The target is a DUF6883 domain-containing protein from Cyanophyceae, and the sequence used here may be a single domain of it.

Target sequence: MKLPYGDQADVKQITDKLQTYSLSLTHPNGKHKARLFRAKLGITINNQDFLITKLREVAAHYKNFELTNSDQYGERYVAVFPMTTTVGTAQILSAWIIRPGETYPRLTSVYPIRN

The binding site spanned several of the target's strands, including V78, L93, A95 and I97, along with loop residues such as Y73 and R99 and a helical region bearing K17, Y21, N29 and K33. The binder was a nanobody (VHH) of 126 residues. Numbering runs sequentially along each chain, with no antibody scheme applied.

Starting nanobody: QVQLVESGGGLVQPGGSLRLSCAASGSTFSDKFMGWYRQAPGKQRELVAHINSDGNTYYADSVKGRFTISRDNAKNTVYLQMNSLKPEDTAVYYCNELYFPGGGDFDPEDIYVLSWGQGTQVTVSS

Backbone model:
């Protein structure tokens, strides 16, 4: 399925999540993802536009999203998509939530998955 | 594949107690967050509690002070001790394997459910 309201994903929300969490080498929980992105794809905060552009495209157009759960925090969706850079190729898991009463998805997590 | 098998549900009077167990097999239990969801008839699923590999816990406001989650990594088992039960606790309770990005800290919006057990019925009625 497509991500509901996927074309409404906000570039600032995605950027903030990458910078403060998924690509942060100093975040206590996010640093493990940041290391994987650097090692597998050469992606860091300094060149994050590749990932931001890909995430916006996936949010708006990707057809293989799965509704994984709905709870008191919202509706939760996942897509796994390939990404290739000059460093390598990896499968990327992206997780999104639509909070109750909102009409746009929020990026909650993104990371390269293991082979 | 991870398999999750819940037990310990049943019928109990208001104010009573039950202890749910969930046996996990087939996966790296010690590396995972484990948790409990519940769903009452016609209601949305509710995240009840979870526990990380280090034993740190979270509880929904609706159950704080009454429910206790614990784990036994040697037995690959997670428990939910439910005390002071109320009729509104009536639901099917599901054990879950959860993924929390980065481990350690906790934001319930960031939780990703990896697997679901079959569920066990808890009924609180006089």
């Amino acid at each position: 399925m497509k991500l509901p309201y996927g074309d409404q994903a906000d570039v600032k929300q995605i950027t903030d999540k990458l910078q403060t969490y998924s690509l942060s080498l100093t975040h206590p929980n996010g640093k493990h993802k940041a290391r994987l992105f650097r090692a597998k794809l050469g992606i860091t905060i300094n060149n994050q536009d590749f990932l931001i552009t890909k995430l916006r495209e996936v949010a708006a157009h990707y057809k293989n999203f799965e509704l994984t759960n709905s709870d008191q925090y919202g509706e939760r969706y996942v897509a796994v998509f390939p990404m290739t850079t000059t460093v390598g190729t990896a499968q990327i898991l992206s997780a999104w939530i639509i909070r109750p009463g909102e009409t746009y998805p929020r990026l909650t997590s993104v990371y390269p998955i293991r082979n | 594949q991870v398999q999750l098998v819940e037990s310990g549900g049943g019928l109990v009077q208001p104010g009573g107690s039950l202890r749910l167990s969930c046996a996990a097999s087939g996966s790296t239990f010690s590396d995972k967050f484990m948790g409990w969801y519940r769903q009452a008839p016609g209601k949305q699923r509710e995240l009840v509690a979870h526990i990380n590999s280090d034993g740190n816990t979270y509880y929904a406001d609706s159950v704080k002070g009454r429910f206790t989650i614990s784990r036994d990594n040697a037995k690959n088992t997670v428990y939910l001790q439910m005390n002071s039960l109320k009729p509104e606790d009536t639901a099917v309770y599901y054990c879950n394997e959860l993924y929390f990005p980065g481990g350690g800290d906790f934001d319930p919006e960031d939780i990703y459910v990896l697997s679901w057990g079959q569920g066990t019925q808890v009924t609180v009625s006089s």

Nothing here was measured: the structures were computed, and every statement about binding was inferred from them.

At the start, the nanobody's framework residues Y37, Q44 and L47 met the target between N69 and Y73, and Y58 in CDR2 hydrogen-bonded to target Y73. CDR3 supplied most of the remaining interface. Each variant below was made from the best design so far and compared with it, and all mutations were in the binder.

The first variant combined P108D, E109Y and D110K in CDR3, and its predicted affinity was much lower. It could not be placed reliably on the target. Binder P108 had rested against target Y73, while binder E109 and D110 had formed salt bridges with target R99 and K17, respectively. Removing both acids from these partners and putting a lysine near K17 plausibly cost a great deal, although the three effects could not be separated.

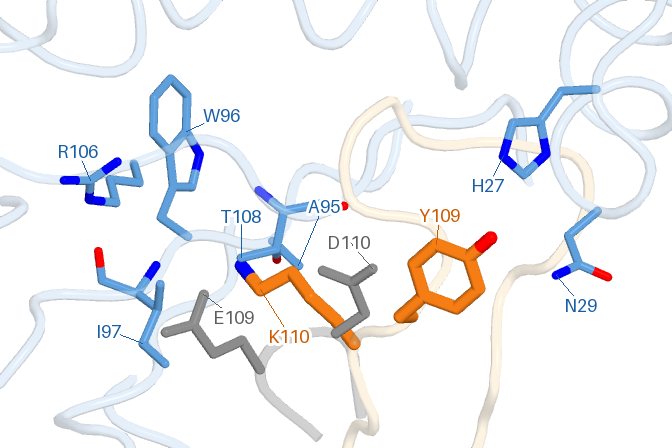
E109Y and D110K overlaid on the earlier pose near target A95, I97, R106 and T108, with old side chains in gray, new ones in orange and target residues in blue. The close-ups each come from a single predicted structure, whose polar contacts are dashed; only those that persist from model to model count as bonds in the text.

With F100G and P101D, also in CDR3, the nanobody was predicted to bind better. Binder F100 had made no lasting contact, and the glycine only grazed target Y21. Binder P101 had lain against target Y21, K33 and S109. The aspartate kept that seat while adding salt bridges to target K17 and K33 and side-chain hydrogen bonds to Y21 and S109. An acid suits this patch of lysines and hydroxyl groups, and the neighboring glycine may have helped the loop present it. Binder Y112 also came to pack against target L93. Both mutations were carried forward.

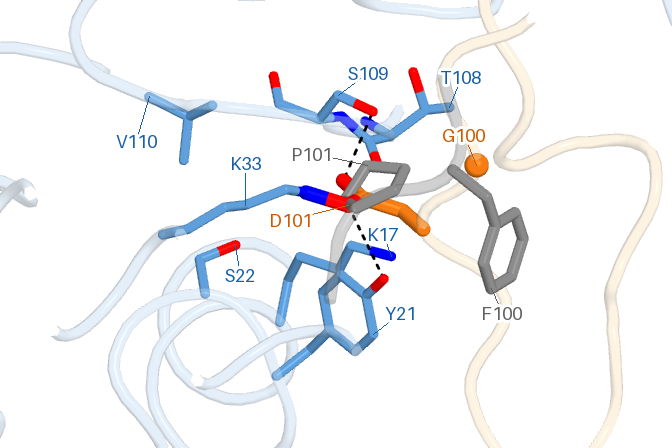
P101D and F100G, shown with target K17, Y21, K33 and S109.

Y58L in CDR2, together with G102M and L114F in CDR3, decreased predicted affinity sharply. Leucine could not make the hydrogen bond from binder Y58 to target Y73, and methionine lost the glycine's faint touch on target Y21 and N29. Binder F114 did reach target L93 and binder V113 settled against target N69, but binder Y99 came away from target K33. The new packing apparently did not repay the lost contacts or the reduced freedom of the loop.

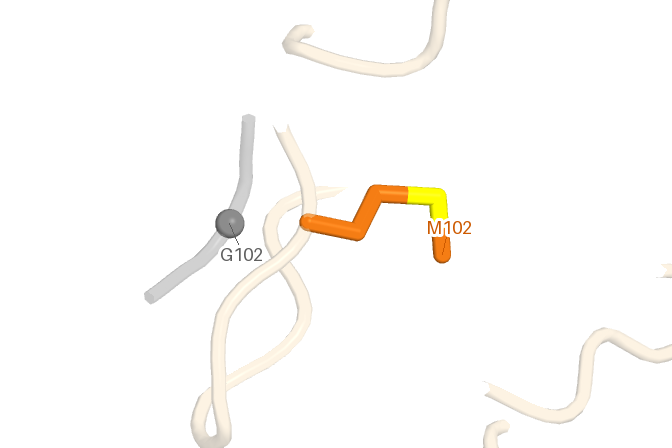
G102M, with no target residue near enough to be drawn.

The CDR3 mutations D101R, I111V and Y112M left predicted affinity about the same. Binder R101 still packed on target Y21, but gave up the salt bridges and brought a positive charge close to target K33. Binder V111 preserved the backbone hydrogen bond to target R76. At binder position 112, methionine lay against target L93 and Y111, where tyrosine had covered V78, L93 and A95. These contacts do not explain why the charge reversal was tolerated, and they caution against treating D101 as indispensable. The variant was not adopted.

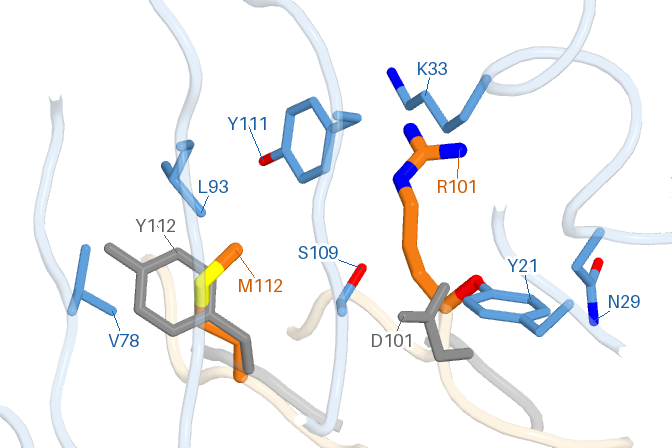
D101R and Y112M, shown with target Y21, K33, V78, L93 and Y111.

A variant carrying G100I and D101P was predicted to bind far worse, and had no dependable bound structure. Proline removed the aspartate's pairing with target K17 and K33, while isoleucine put a branched side chain in place of a flexible glycine. The starting design had docked with proline at 101, so the adjacent pair may have restricted the loop in a way proline alone did not.

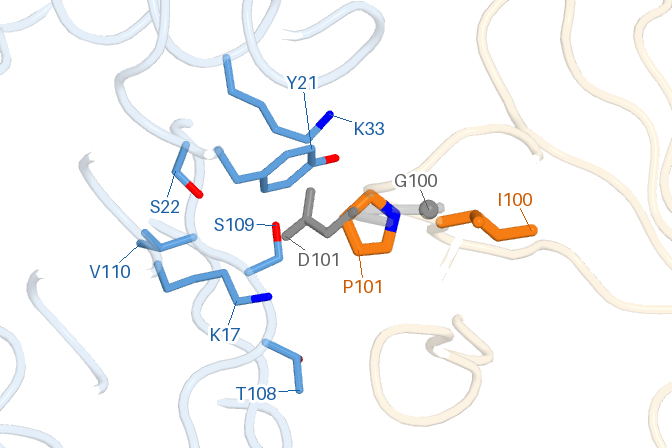
D101P and G100I, shown with target K17, Y21, K33 and S109.

Next came F33D in CDR1 and E109D in CDR3, for which predicted affinity was far lower. The binding mode became uncertain. Binder F33 had no persistent contact with the target, whereas binder E109 had packed on target Y73 and I97 and paired with R99. Aspartate keeps the charge with a shorter reach, which may have loosened that fit, but it is hard to account for so large a loss from this alone.

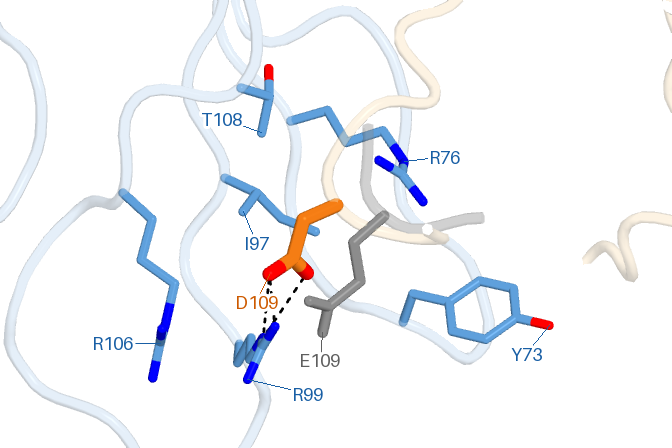
E109D, shown with target Y73, R76, I97 and R99.

Y99Q and I111D, both in CDR3, brought a large decrease in predicted affinity, with no convincing placement of the nanobody. Binder Y99 had hydrogen-bonded to target K33 and packed against K33, S109 and Y111. Binder I111 had bonded to target R76 through its backbone. Valine had preserved that bond earlier, so a charged aspartate may have disturbed a stretch suited to branched, nonpolar residues. The share due to the lost tyrosine was unclear.

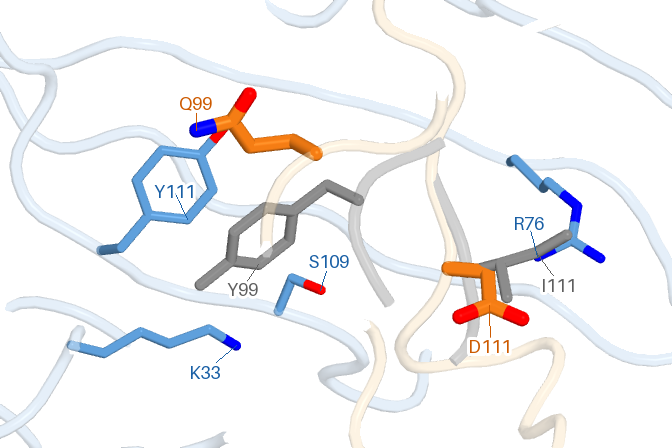
Y99Q and I111D overlaid on the earlier pose, with target K33, R76, S109 and Y111.

Pairing F33D with G100T made little difference to predicted affinity. Neither new side chain engaged the target consistently, and only the glycine's marginal contact with target Y21 was lost. F33D could therefore be tolerated, making it an unlikely sole cause of the earlier loss alongside E109D. The best design so far remained the one with F100G and P101D.

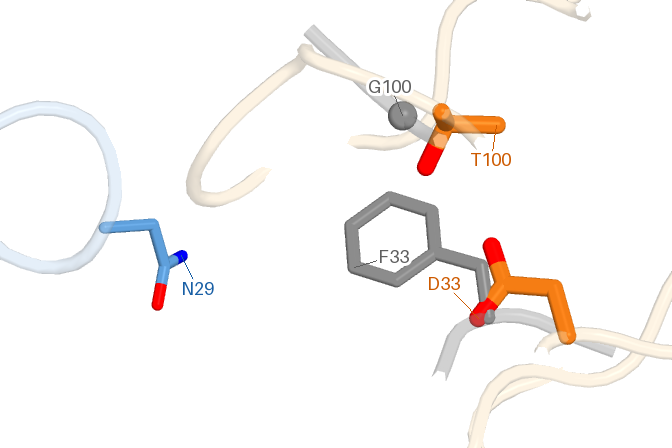
G100T and F33D, shown with target N29.

When E109D was combined with D110G, predicted affinity decreased. Binder D109 retained the salt bridge to target R99, the packing on I97 and the backbone bond to R76, but no longer lay against Y73. Binder G110 lost the salt bridge to target K17 and only brushed T108. Both side chains had become shorter, and the smaller contact surface probably contributed to the decline.

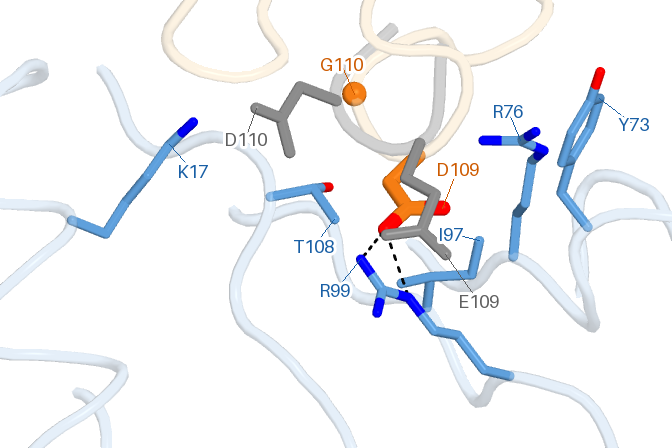
E109D and D110G, shown with target K17, Y73, I97, R99 and T108.

D54G in CDR2, with Y99N and Y112D in CDR3, gave a nanobody predicted to bind much worse. No trustworthy complex emerged. Binder D54 had only skimmed target N29, and binder Y99 had lain against target K33, S109 and Y111. Binder Y112 had covered target V78, L93 and A95, and a charge there is a likely culprit, since this nonpolar patch offers nothing to replace the water around a carboxylate.

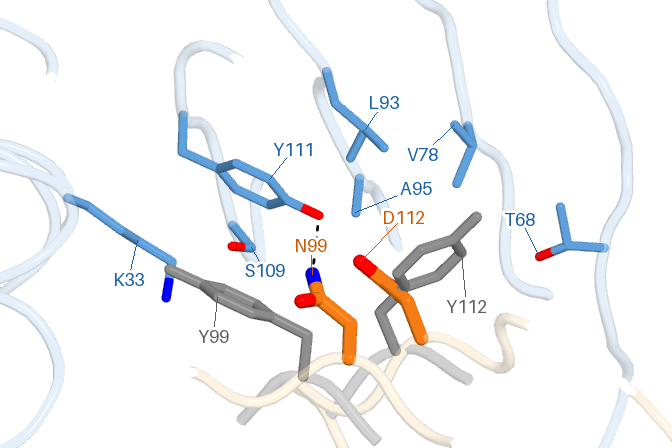
Y112D and Y99N, shown with target K33, V78, L93, A95 and Y111.

For the CDR3 combination Y99G, D110H and Y112F, predicted affinity was much higher. Binder F112 covered target V78, L93 and A95 and also packed against R76, with no hydroxyl to accommodate on this largely nonpolar surface. Binder H110 traded the salt bridge to target K17 for packing on T108 and a backbone hydrogen bond to S109. Binder G99 gave up all of the tyrosine's steady contacts, which suggests that losing them was not in itself what hurt the Y99Q and Y99N variants.

The interface shifted elsewhere too. Binder V113 gained packing and a backbone bond with target N69, and binder D101 gained a backbone bond to target S109. Lost were the salt bridge from binder D101 to target K33, the backbone bond from binder E109 to target R76, and the packing of binder W116 on target N69. The glycine may have let CDR3 reseat, though no single mutation can take the credit. All three were carried forward.

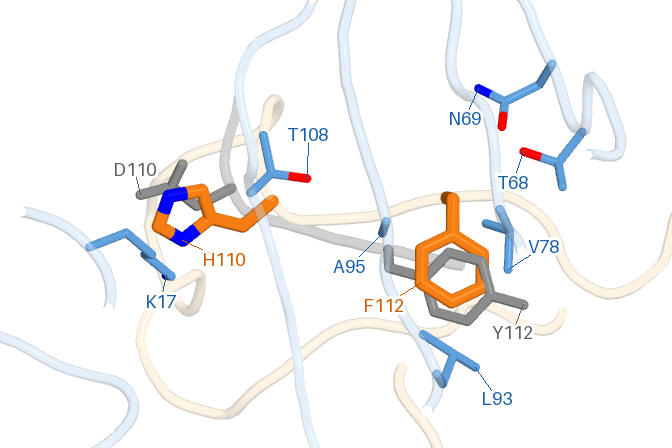
Y112F and D110H, shown with target K17, V78, L93, A95 and T108.

Predicted affinity was lower after Y58F and V113I. Binder F58 still touched target Y73 but lacked the hydroxyl needed for the hydrogen bond. Binder I113 made the same contacts with target N69 as valine had. The missing bond is the more visible explanation, and it agrees with the result for the variant containing Y58L.

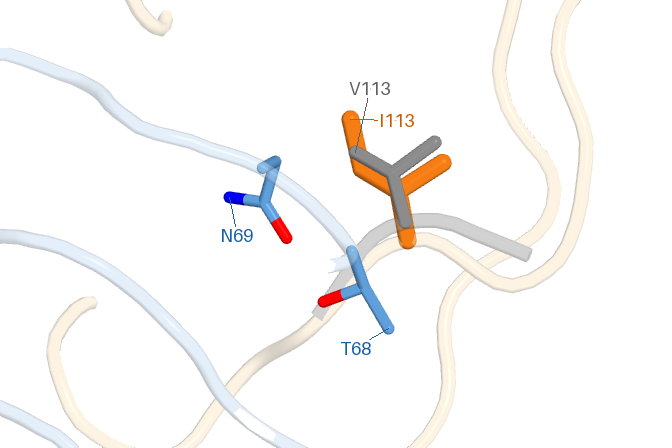
V113I, shown with target T68 and N69.

G100D, P108G and H110L together were predicted to bind worse. Binder D100 formed a salt bridge with target K33 and hydrogen bonds with Y21 and S109, but its neighbor D101 lost its own hold on target K17 and Y21. The adjacent acids seem to have competed for one patch. Binder G108 kept the backbone bond to target R76 without the proline's packing on Y73, and binder L110 stayed on target T108 without the backbone bond to S109. Framework Q44 also lost its bond to the backbone of target D71.

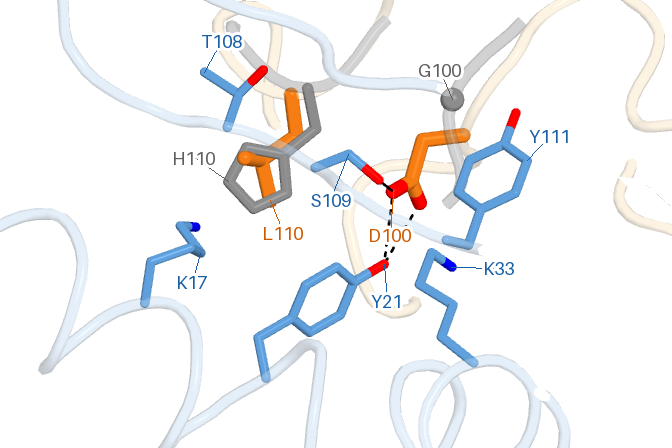
G100D and H110L, shown with target K17, Y21, K33, T108 and S109.

Introducing D101Y, F112Y and V113I decreased predicted affinity greatly. Binder Y101 left the region around target K17 and Y21, bonding instead to T68 and lying on V78 and A95, part of the patch binder F112 had occupied. Binder Y112 was left just grazing target T68 and N69, and binder I113 touched target N69 without the backbone bond. Tyrosine had fitted at 112 in earlier designs, so the rearrangement more likely came from the bulky residue at 101 or from the combination.

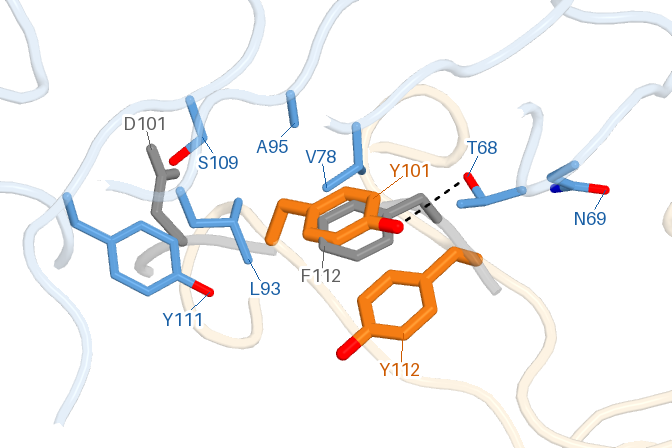
D101Y and F112Y, shown with target T68, N69, V78, L93 and A95.

With F33Q in CDR1 and L98P in CDR3, predicted affinity increased. Neither position made a steady contact with the target before or after, so the effect was presumably indirect, perhaps through proline shaping the base of CDR3. Binder D101 regained its salt bridge to target K33 and binder L114 came to rest on target T68, while framework Y37 lost its hydrogen bonds to target N69 and D71. Both mutations were kept.

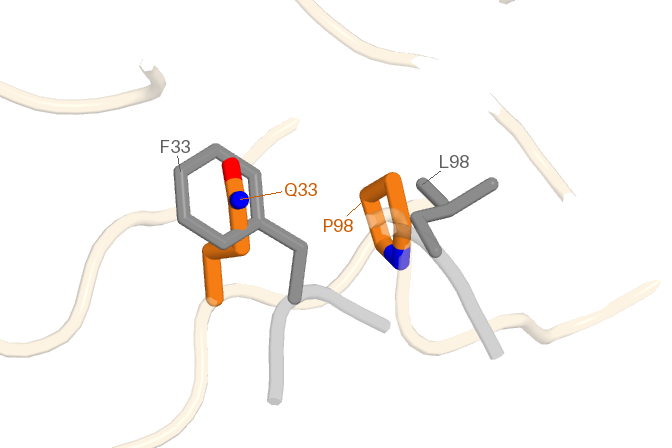
F33Q and L98P, with no target residue near enough to be drawn.

The variant with D101R and F112R had far lower predicted affinity, and its position on the target was unresolved. One arginine replaced the acid between target K17 and K33. The other replaced the ring on target V78, L93 and A95, next to the positively charged R76. Since D101R had been tolerated alongside methionine at 112, the charge at 112 is the stronger suspect, as it was with Y112D.

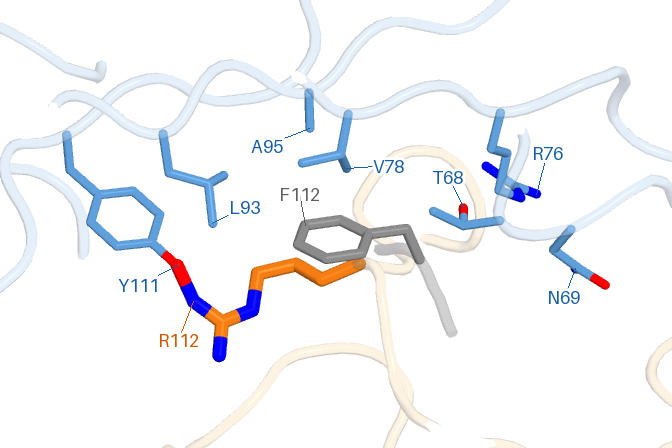
F112R, shown with target R76, V78, L93 and A95.

The best design overall carried F33Q, L98P, Y99G, F100G, P101D, D110H and Y112F. It was predicted to bind far better than the starting nanobody, with a confidently modelled interface in which binder H110 now hydrogen-bonded to target K17.

Final nanobody: QVQLVESGGGLVQPGGSLRLSCAASGSTFSDKQMGWYRQAPGKQRELVAHINSDGNTYYADSVKGRFTISRDNAKNTVYLQMNSLKPEDTAVYYCNEPGGDGGGDFDPEHIFVLSWGQGTQVTVSS

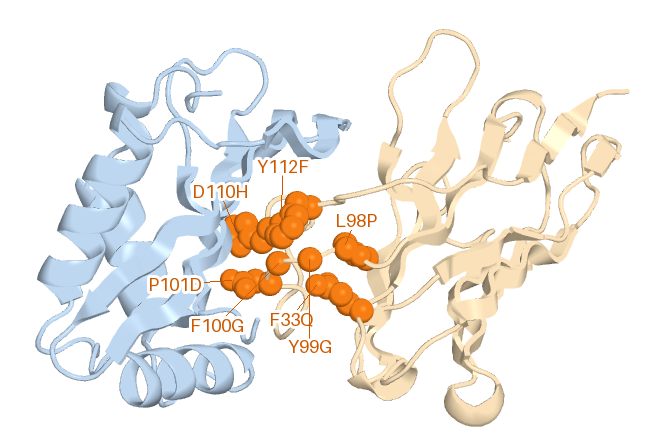
The final complex, with the target in pale blue, the binder in pale orange and side chains that differ from the start as orange spheres.

For this target, the predictions favor an interface carried mainly by CDR3. Binder position 112 should offer an uncharged, hydrophobic side chain to target V78, L93 and A95, with phenylalanine in the best design. Aspartate at binder 101 suits target K17, K33, Y21 and S109, though one variant did as well without it. Glutamate at binder 109 spans target Y73, I97 and R99, and histidine at binder 110 can both pack on target T108 and bond to K17. Binder P108 and Y58 hold target Y73, and the backbone at binder 108, 111 and 113 bonds to target R76 and N69. Proline followed by two glycines at binder 98 to 100 accompanied the best predicted binding, perhaps by shaping the loop.

The predictions argue against a charge at binder 112 or an acid at 111, shortening E109, removing the hydroxyl of Y58, and adding a second acid beside D101. Because every variant changed several residues, these preferences are inferences from combinations.